The site on this CS domain-containing protein posed a problem of mixed chemistry. Its helical portion set greasy leucine, valine and methionine side chains among acids and arginines, while the neighbouring strands offered aromatic rings, backbone groups and still more acids. A binder had to cover the nonpolar patches while accommodating charges of both signs.

The target sequence was: MAGNGGETEVYTWTQTLQQVTVVLKQAVAHKRDLKVTIRVNRLQVECGGRVLIDGELHRPIKPGDSLWYLEGSRLVIELEKANNMEWWSRVIVGDPEIDPTKCEPETSHLSDLDGETRQLVEKMMLQQRARLQAERSSSQQGGSCLKR

The starting design, a 94-residue helical minibinder, was: DELERALRIFRRLSPDQQRRAIRLFGQSAGKIAGVPEVETAFRRVAESPNPAERFIRLARELISRLAARSGRARELARRLAERLEDMVENMLNE

Predicted starting complex, target first:
Amino acid sequence: MAGNGGETEVYTWTQTLQQVTVVLKQAVAHKRDLKVTIRVNRLQVECGGRVLIDGELHRPIKPGDSLWYLEGSRLVIELEKANNMEWWSRVIVGDPEIDPTKCEPETSHLSDLDGETRQLVEKMMLQQRARLQAERSSSQQGGSCLKR
Amino acid sequence: DELERALRIFRRLSPDQQRRAIRLFGQSAGKIAGVPEVETAFRRVAESPNPAERFIRLARELISRLAARSGRARELARRLAERLEDMVENMLNE
């Protein structure tokens, strides 16, 4: 099964070893209607004052490394797993479960960028690293190297 | 345009929120682009002194250079700016 996940009446979900991605089935008219609360062991999603998801997570996550956003009219929630060596059978305690023994790692990290664009991005990142290193060296200036 | 709105919101974040935003943006951008070095670069910015201004400079450079191209690179720039804006809006409203 693509995505190593499942669904409920409210959401669909997929996962990697590192992350669970939850996508709300209901379209969201306005972002301001949403209240998304991500905690170590709990996920709550309200829309227009109605609670769509509120429950205990299957396993702990890292809230500081988790995020949510809208993709078009769809709410996407990315939960960073605290334990990146196990597959989840569900997202919320009590929801329908999948068989985690059938989960397989995916190689979805391959870039869709053309080679020239990828090289540009990599070059910019190298420039940034070099910039930071030069600033550290400048601030750490001390005794003369010429005495060596 | 979307980038500049996102950066205005980013400036309103607390220092802790700013470091978190930089880290999470780098993670998301690295995944979307399929270039792991992006995540590493932004993580280093988040850990550096004065991370806010370094982030703004790097994000502008990355997104504007991609936006100046066509095809997938321009699409990537649009996705990155949108993601940053959503992310910082969410943090500001926490």
């Amino acid at each position: 099964m693509a995505g190593n996940g499942g669904e409920t009446e409210v959401y669909t979900w997929t996962q990697t070893l590192q992350q669970v991605t939850v996508v709300l089935k209901q379209a969201v008219a306005h972002k301001r209607d949403l209240k998304v609360t991500i905690r170590v062991n709990r996920l709550q999603v309200e829309c227009g004052g109605r609670v769509l998801i509120d429950g205990e997570l299957h396993r702990p996550i890292k809230p500081g490394d988790s995020l949510w956003y809208l993709e078009g009219s769809r709410l996407v929630i990315e939960l960073e797993k605290a334990n990146n060596m196990e597959w989840w059978s569900r997202v919320i305690v009590g929801d329908p479960e999948i068989d985690p023994t059938k989960c397989e790692p995916e190689t979805s990290h391959l870039s869709d960028l053309d080679g020239e664009t990828r090289q540009l991005v990599e070059k910019m990142m190298l420039q940034q690293r070099a910039r930071l290193q030069a600033e550290r060296s400048s601030s750490q200036q001390g005794g003369s190297c010429l005495k060596r | 345009d979307e980038l500049e709105r996102a950066l205005r919101i980013f400036r309103r974040l607390s220092p802790d929120q700013q470091r978190r935003a930089i880290r999470l943006f780098g993670q998301s951008a690295g995944k979307i682009a399929g270039v792991p070095e992006v995540e590493t670069a932004f993580r280093r910015v988040a850990e550096s002194p004065n991370p806010a201004e370094r982030f703004i400079r790097l994000a502008r450079e990355l997104i504007s250079r991609l936006a100046a191209r066509s095809g997938r690179a321009r699409e990537l720039a649009r996705r990155l700016a949108e993601r940053l804006e959503d992310m910082v809006e969410n943090m500001l409203n926490e």

All structures, and every verdict on whether binding rose, fell or held, came from computation rather than measurement. Each round made one or more replacements in the parent sequence, meaning the best design so far, and was compared with it.

Round 1 changed Arg83 to Leu in binder helix 5, and computed binding went down sharply. The arginine had rested against target Tyr69 and formed a salt bridge with target Glu71. Leucine could offer the ring a nonpolar surface but had no charge for the acid, which may be why the variant could not be placed reliably on the target.

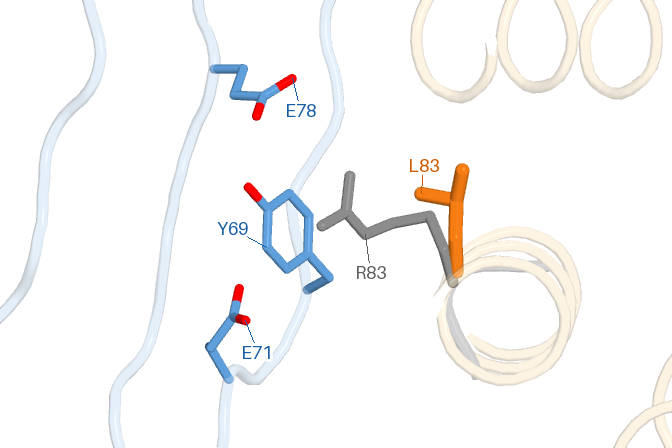
Arg83 to Leu, overlaid on the parent pose near Tyr69, Glu71 and Glu78, with the old side chain gray, the new one orange and target residues blue. In every panel, a dashed line is a polar contact in that particular model; the discussion ignores those that don't recur across predictions.

In round 2, Met87 to Ile, also in helix 5, left predicted binding about the same. Methionine had no consistent partner, whereas isoleucine reached target Leu67. Binder Leu24 lost its contact with that same leucine, however, and binder Arg69 and Asp86 each gave up an interaction, so the gain may simply have been offset.

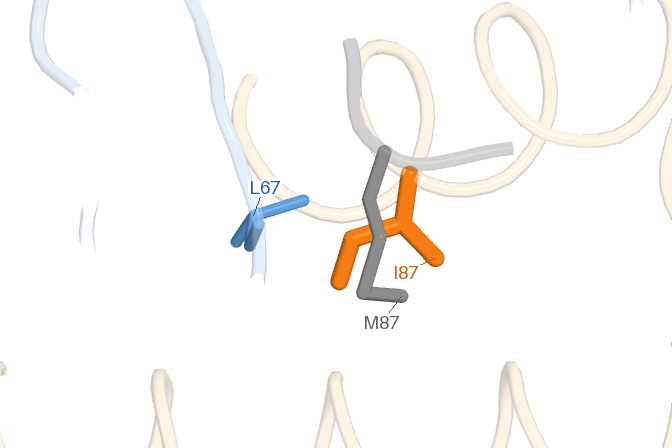
Met87 to Ile, with target Leu67.

Round 3 combined Val35 to Asn, Glu89 to Asp and Asn90 to Lys, giving a much poorer predicted binder. Val35, in a loop, had lain against target Arg118 and Val121. In helix 5, Glu89 had paired with target Lys31, while Asn90 had hydrogen-bonded to that lysine and to the backbone of target Trp68. No dependable complex emerged. A polar residue on a greasy patch, a shorter acid and a lysine facing a lysine were all plausible causes.

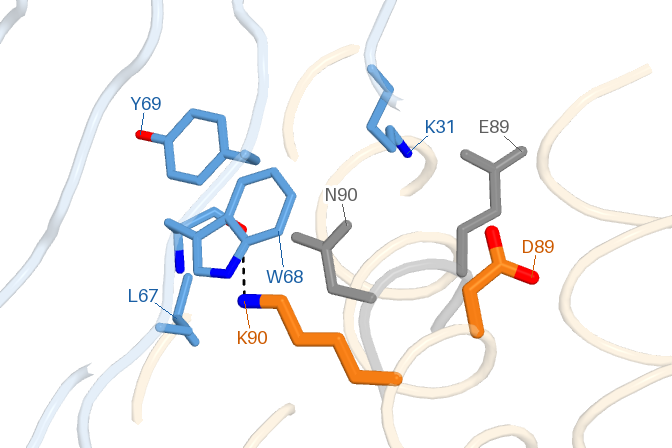
Asn90 to Lys and Glu89 to Asp, with target Lys31, Leu67, Trp68 and Tyr69.

Asp86 to Phe, in helix 5, followed in round 4, and the predicted effect was neutral. Aspartate had made a salt bridge with target Lys31 and a hydrogen bond to the backbone of target Leu70. The ring instead nestled among target Lys31, Trp68, Tyr69 and Leu70, while binder Asn90 lost its bond to the Trp68 backbone. Nonpolar burial apparently compensated for the polar interactions.

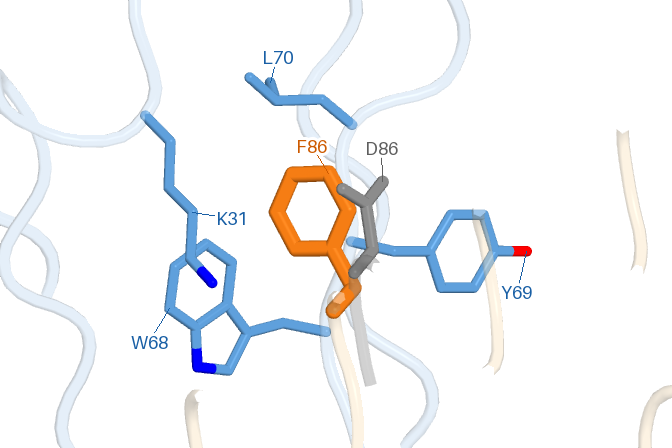
Asp86 to Phe, with target Lys31, Trp68, Tyr69 and Leu70.

Round 5 replaced Glu61 with Thr in helix 4, with a strongly negative predicted effect. The glutamate had formed a salt bridge with target Arg131, and without it the binding arrangement became uncertain. Threonine is short, uncharged and less comfortable in a helix, and any of those properties could have mattered.

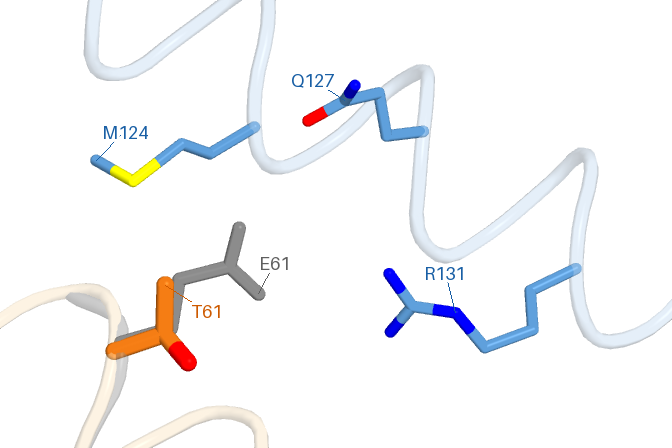
Glu61 to Thr, overlaid on the parent pose near target Met124, Gln127 and Arg131.

With Arg72 to Tyr in round 6, computed binding fell steeply. This helix 5 arginine had lain against target Asp112, a loop residue, and paired with its charge. Tyrosine can donate a hydrogen bond but cannot form that salt bridge, a likely reason why no trustworthy complex was found.

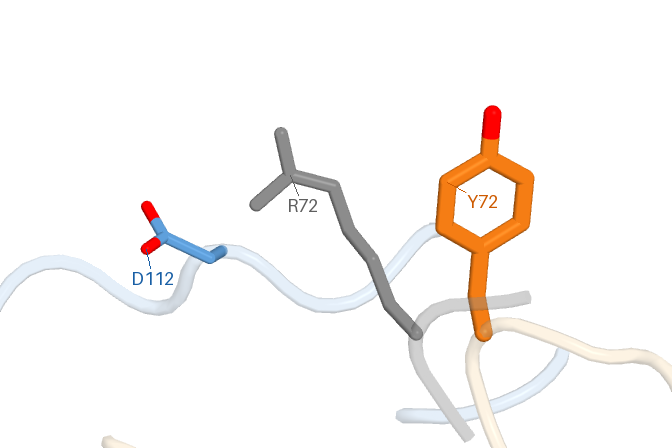
Arg72 to Tyr, overlaid on the parent pose near target Asp112.

Round 7 tried Glu61 to Tyr, which made a far poorer predicted binder. The glutamate's pairing with target Arg131 was removed, and the binder had no well-defined placement. Since a large aromatic fared like threonine, lack of bulk alone seemed an unlikely explanation.

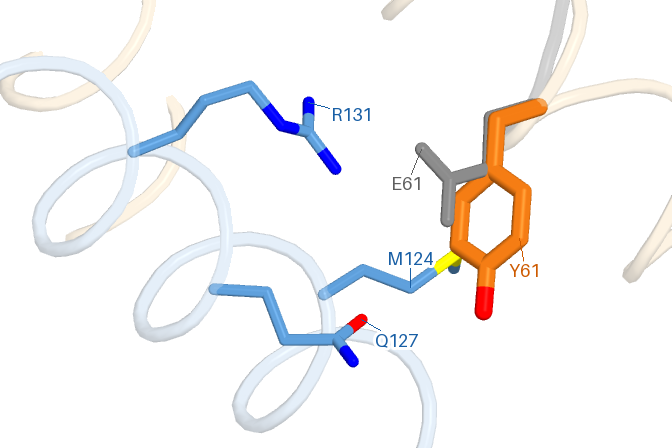
Glu61 to Tyr, overlaid on the parent pose near target Met124, Gln127 and Arg131.

Round 8 brought together Val45 to Ile, Arg65 to Gln and Arg69 to Leu, and computed binding was essentially unchanged. In helix 3, isoleucine kept valine's contact with target Gln128. In helix 4, glutamine retained target Met124 but let go of Leu120. The loop residue Arg69 had bonded to target Asp114, Glu116 and Thr117, whereas leucine only grazed Leu120. Elsewhere, binder Arg57 gained a salt bridge with target Glu135 and binder Leu58 reached target Met125, perhaps making up the difference.

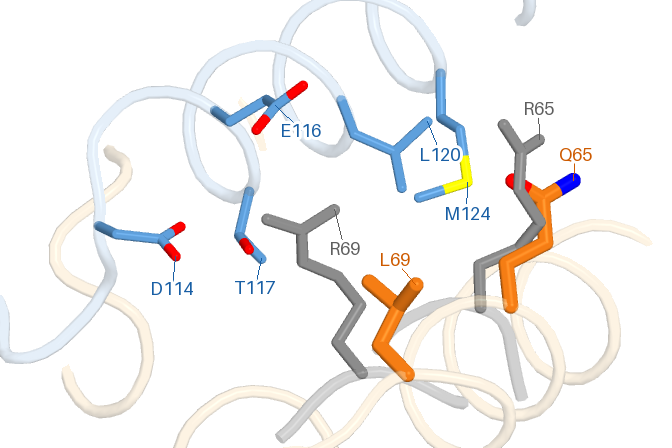
Arg69 to Leu and Arg65 to Gln, with target Asp114, Glu116, Thr117, Leu120 and Met124.

In round 9, Glu61 to Ala had a large negative predicted effect. Again the variant could not be positioned with confidence. Alanine is small and suits helices, so neither crowding nor poor helix formation explained all three replacements here. What they shared was loss of the acid that had faced target Arg131.

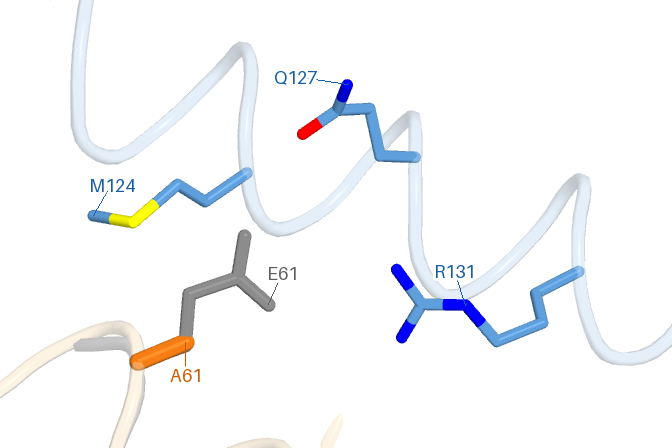
Glu61 to Ala, overlaid on the parent pose near target Met124, Gln127 and Arg131.

Round 10 made three replacements, Leu58 to Phe, Ala73 to Gln and Leu76 to Met, and computed binding dropped a long way. Leu58 in helix 4 had touched target Gln128, while Ala73 and Leu76 in helix 5 had met target Thr117 and Leu113, respectively. Larger or longer side chains may have crowded these positions, but with no credible complex to inspect, none could be singled out.

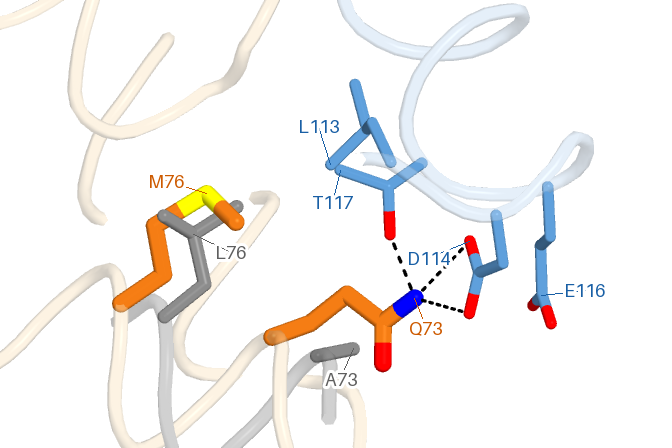
Ala73 to Gln and Leu76 to Met, with target Leu113, Asp114, Glu116 and Thr117.

Arg72 to Leu, Arg83 to Ile and Asp86 to Ser, all in helix 5, made up round 11 and produced a much poorer predicted binder. The original residues had formed salt bridges with target Asp112, Glu71 and Lys31, respectively. The variant's position was unresolved, consistent with the earlier rounds that removed either arginine alone.

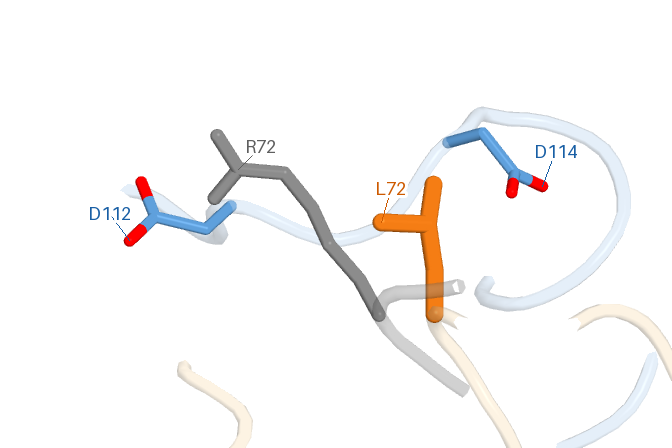
Arg72 to Leu, overlaid on the parent pose near target Asp112 and Asp114.

Round 12 introduced Ala33 to Ser, Arg72 to Glu and Arg83 to Tyr, and the predicted effect was severely negative. Ala33, in helix 2, had hydrogen-bonded through its backbone to target Ser111, which serine could in principle still do. The arginines were likelier reasons for the lack of a reliable complex, since target Glu71 lost a partner and Asp112 was offered a like charge.

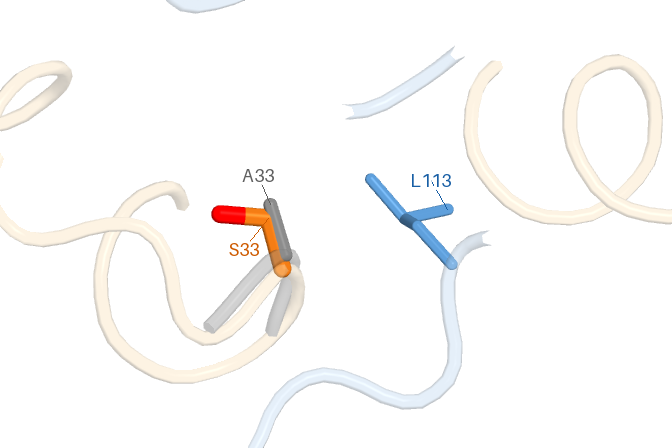
Ala33 to Ser, overlaid on the parent pose near target Leu113.

In round 13, Ser48 to Asp, Leu58 to Val and Arg69 to Lys together sent computed binding down. Loop residue 48 went from brushing target Leu132 to pairing with Arg136, and valine kept the contact with target Gln128. Lysine leaned on target Leu120 in place of arginine's polar network, and binder Glu37 and Leu62 lost contacts with target Met125 and Val121. Round 8 had tolerated losing Arg69, so the contacts gave no clear explanation. The starting design remained the parent sequence.

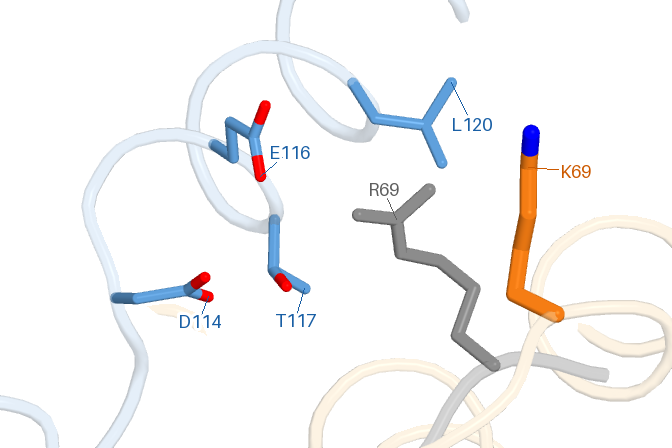
Arg69 to Lys, with target Asp114, Glu116, Thr117 and Leu120.

Round 14 changed Arg44 to Glu in helix 3, and the result was a better predicted binder. The arginine had lain against target Arg129, placing two positive charges together. Glutamate kept the contact and turned that likely repulsion into a salt bridge, while binder Thr40 and Ala41 also came to touch Arg129. This variant became the parent sequence.

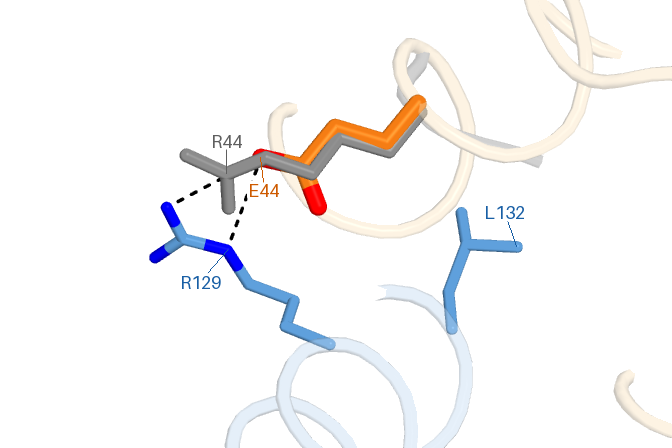
Arg44 to Glu, with target Arg129 and Leu132.

Val45 to Ile, tested alone in round 15, made little difference to computed binding. In the new parent, valine only skimmed target Gln128 and Leu132, and isoleucine met Gln128 more fully. Binder Arg69 meanwhile exchanged contact with target Leu120 for a salt bridge with Asp114. The extra carbon seemed tolerated but unnecessary, and it was not kept.

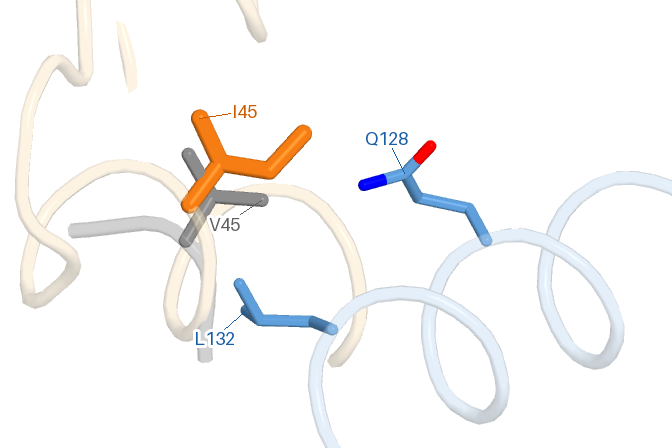
Val45 to Ile, with target Gln128 and Leu132.

Round 16 combined Ala41 to Gly, Glu61 to Leu and Arg79 to Tyr, and computed binding went down greatly. In helix 3, alanine had touched target Met125 and Arg129, but glycine scarcely reached Met125. In helix 5, tyrosine gave up arginine's salt bridge with target Glu71 and merely brushed Tyr69 and Glu78. The binder's backbone bond to target Ser111 also disappeared. Leucine preserved the contact with target Met124 that Glu61 made in this parent. Notably, the parent showed no steady salt bridge from Glu61 to target Arg131, so that pairing may not have been the glutamate's whole role.

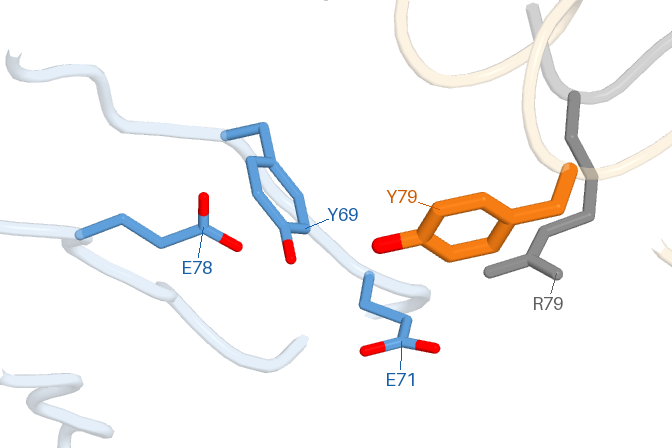
Arg79 to Tyr, with target Tyr69, Glu71 and Glu78.

For round 17, the replacements were Ala33 to Tyr, Arg79 to Leu and Asn90 to Gln, and the predicted effect was negative. Tyrosine reached target Leu113, but the backbone bond to Ser111 was lost. Leucine found no lasting partner in place of target Glu71. Glutamine hydrogen-bonded to target Trp68 but no longer to Lys31, and binder Asp86 lost part of its hold on target Lys31 and Tyr69. The combined polar losses probably outweighed the gains.

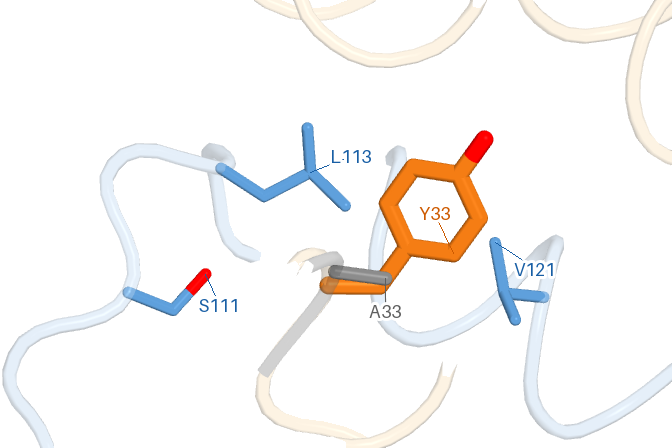
Ala33 to Tyr, with target Ser111, Leu113 and Val121.

Round 18 made Gln27 to Arg, Ala33 to Leu and Arg57 to Gly, and computed binding went up. In helix 2, glutamine had hardly engaged the target, whereas arginine formed salt bridges with target Glu78 and Glu80 and hydrogen-bonded to the backbone of Asp65. Binder Lys31 lost its own pairing with Glu78. Leucine added contact with target Leu113 while keeping the backbone bond to Ser111. Glycine, in helix 4, touched nothing consistently but removed a positive charge near target Arg131. Each change was chemically plausible, though none was isolated, and all three were carried forward.

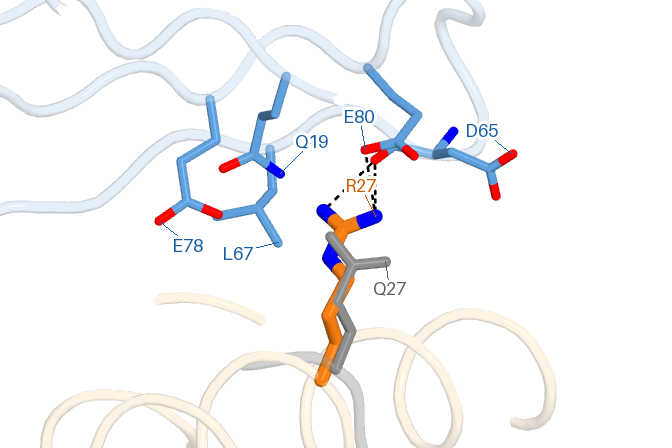
Gln27 to Arg, with target Gln19, Asp65, Leu67, Glu78 and Glu80.

The best design overall thus carried Gln27 to Arg, Ala33 to Leu, Arg44 to Glu and Arg57 to Gly. It was a far better predicted binder than the start, with a confidently modelled interface.

Its sequence was: DELERALRIFRRLSPDQQRRAIRLFGRSAGKILGVPEVETAFREVAESPNPAERFIGLARELISRLAARSGRARELARRLAERLEDMVENMLNE

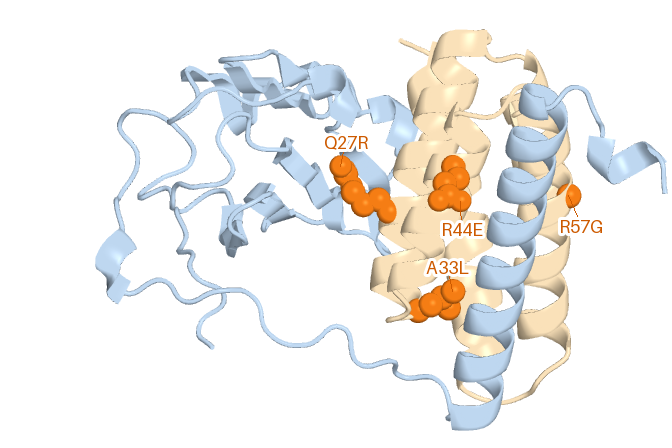
The whole final complex, with the target pale blue, the binder pale orange and the side chains that differ from the start as orange spheres.

The predictions favored a binder that matched the target's charges locally. Target acids were best met by arginines at binder positions 72, facing Asp112, and 83, facing Glu71. Arginines at 79, facing Glu71, and 27, facing Glu78 and Glu80, were supported only by combined replacements. Near target Arg129 and Arg131, the predictions favored glutamates at binder positions 44 and 61.

Between the charges, the favored design covered target Leu113 with binder Leu33 and Leu76, and the target's Val121, Met124 and Met125 with binder Val35, Val38, Ala41, Leu58 and Leu62. Binder Asp86, Glu89 and Asn90 surrounded target Lys31, although position 86 also accepted phenylalanine, and positions 45 and 87 accepted isoleucine. The predictions argued against removing Arg72, Arg83 or Glu61, against setting a positive charge opposite target Arg129 and, more tentatively, against bulk that came at the cost of the backbone hydrogen bond to target Ser111.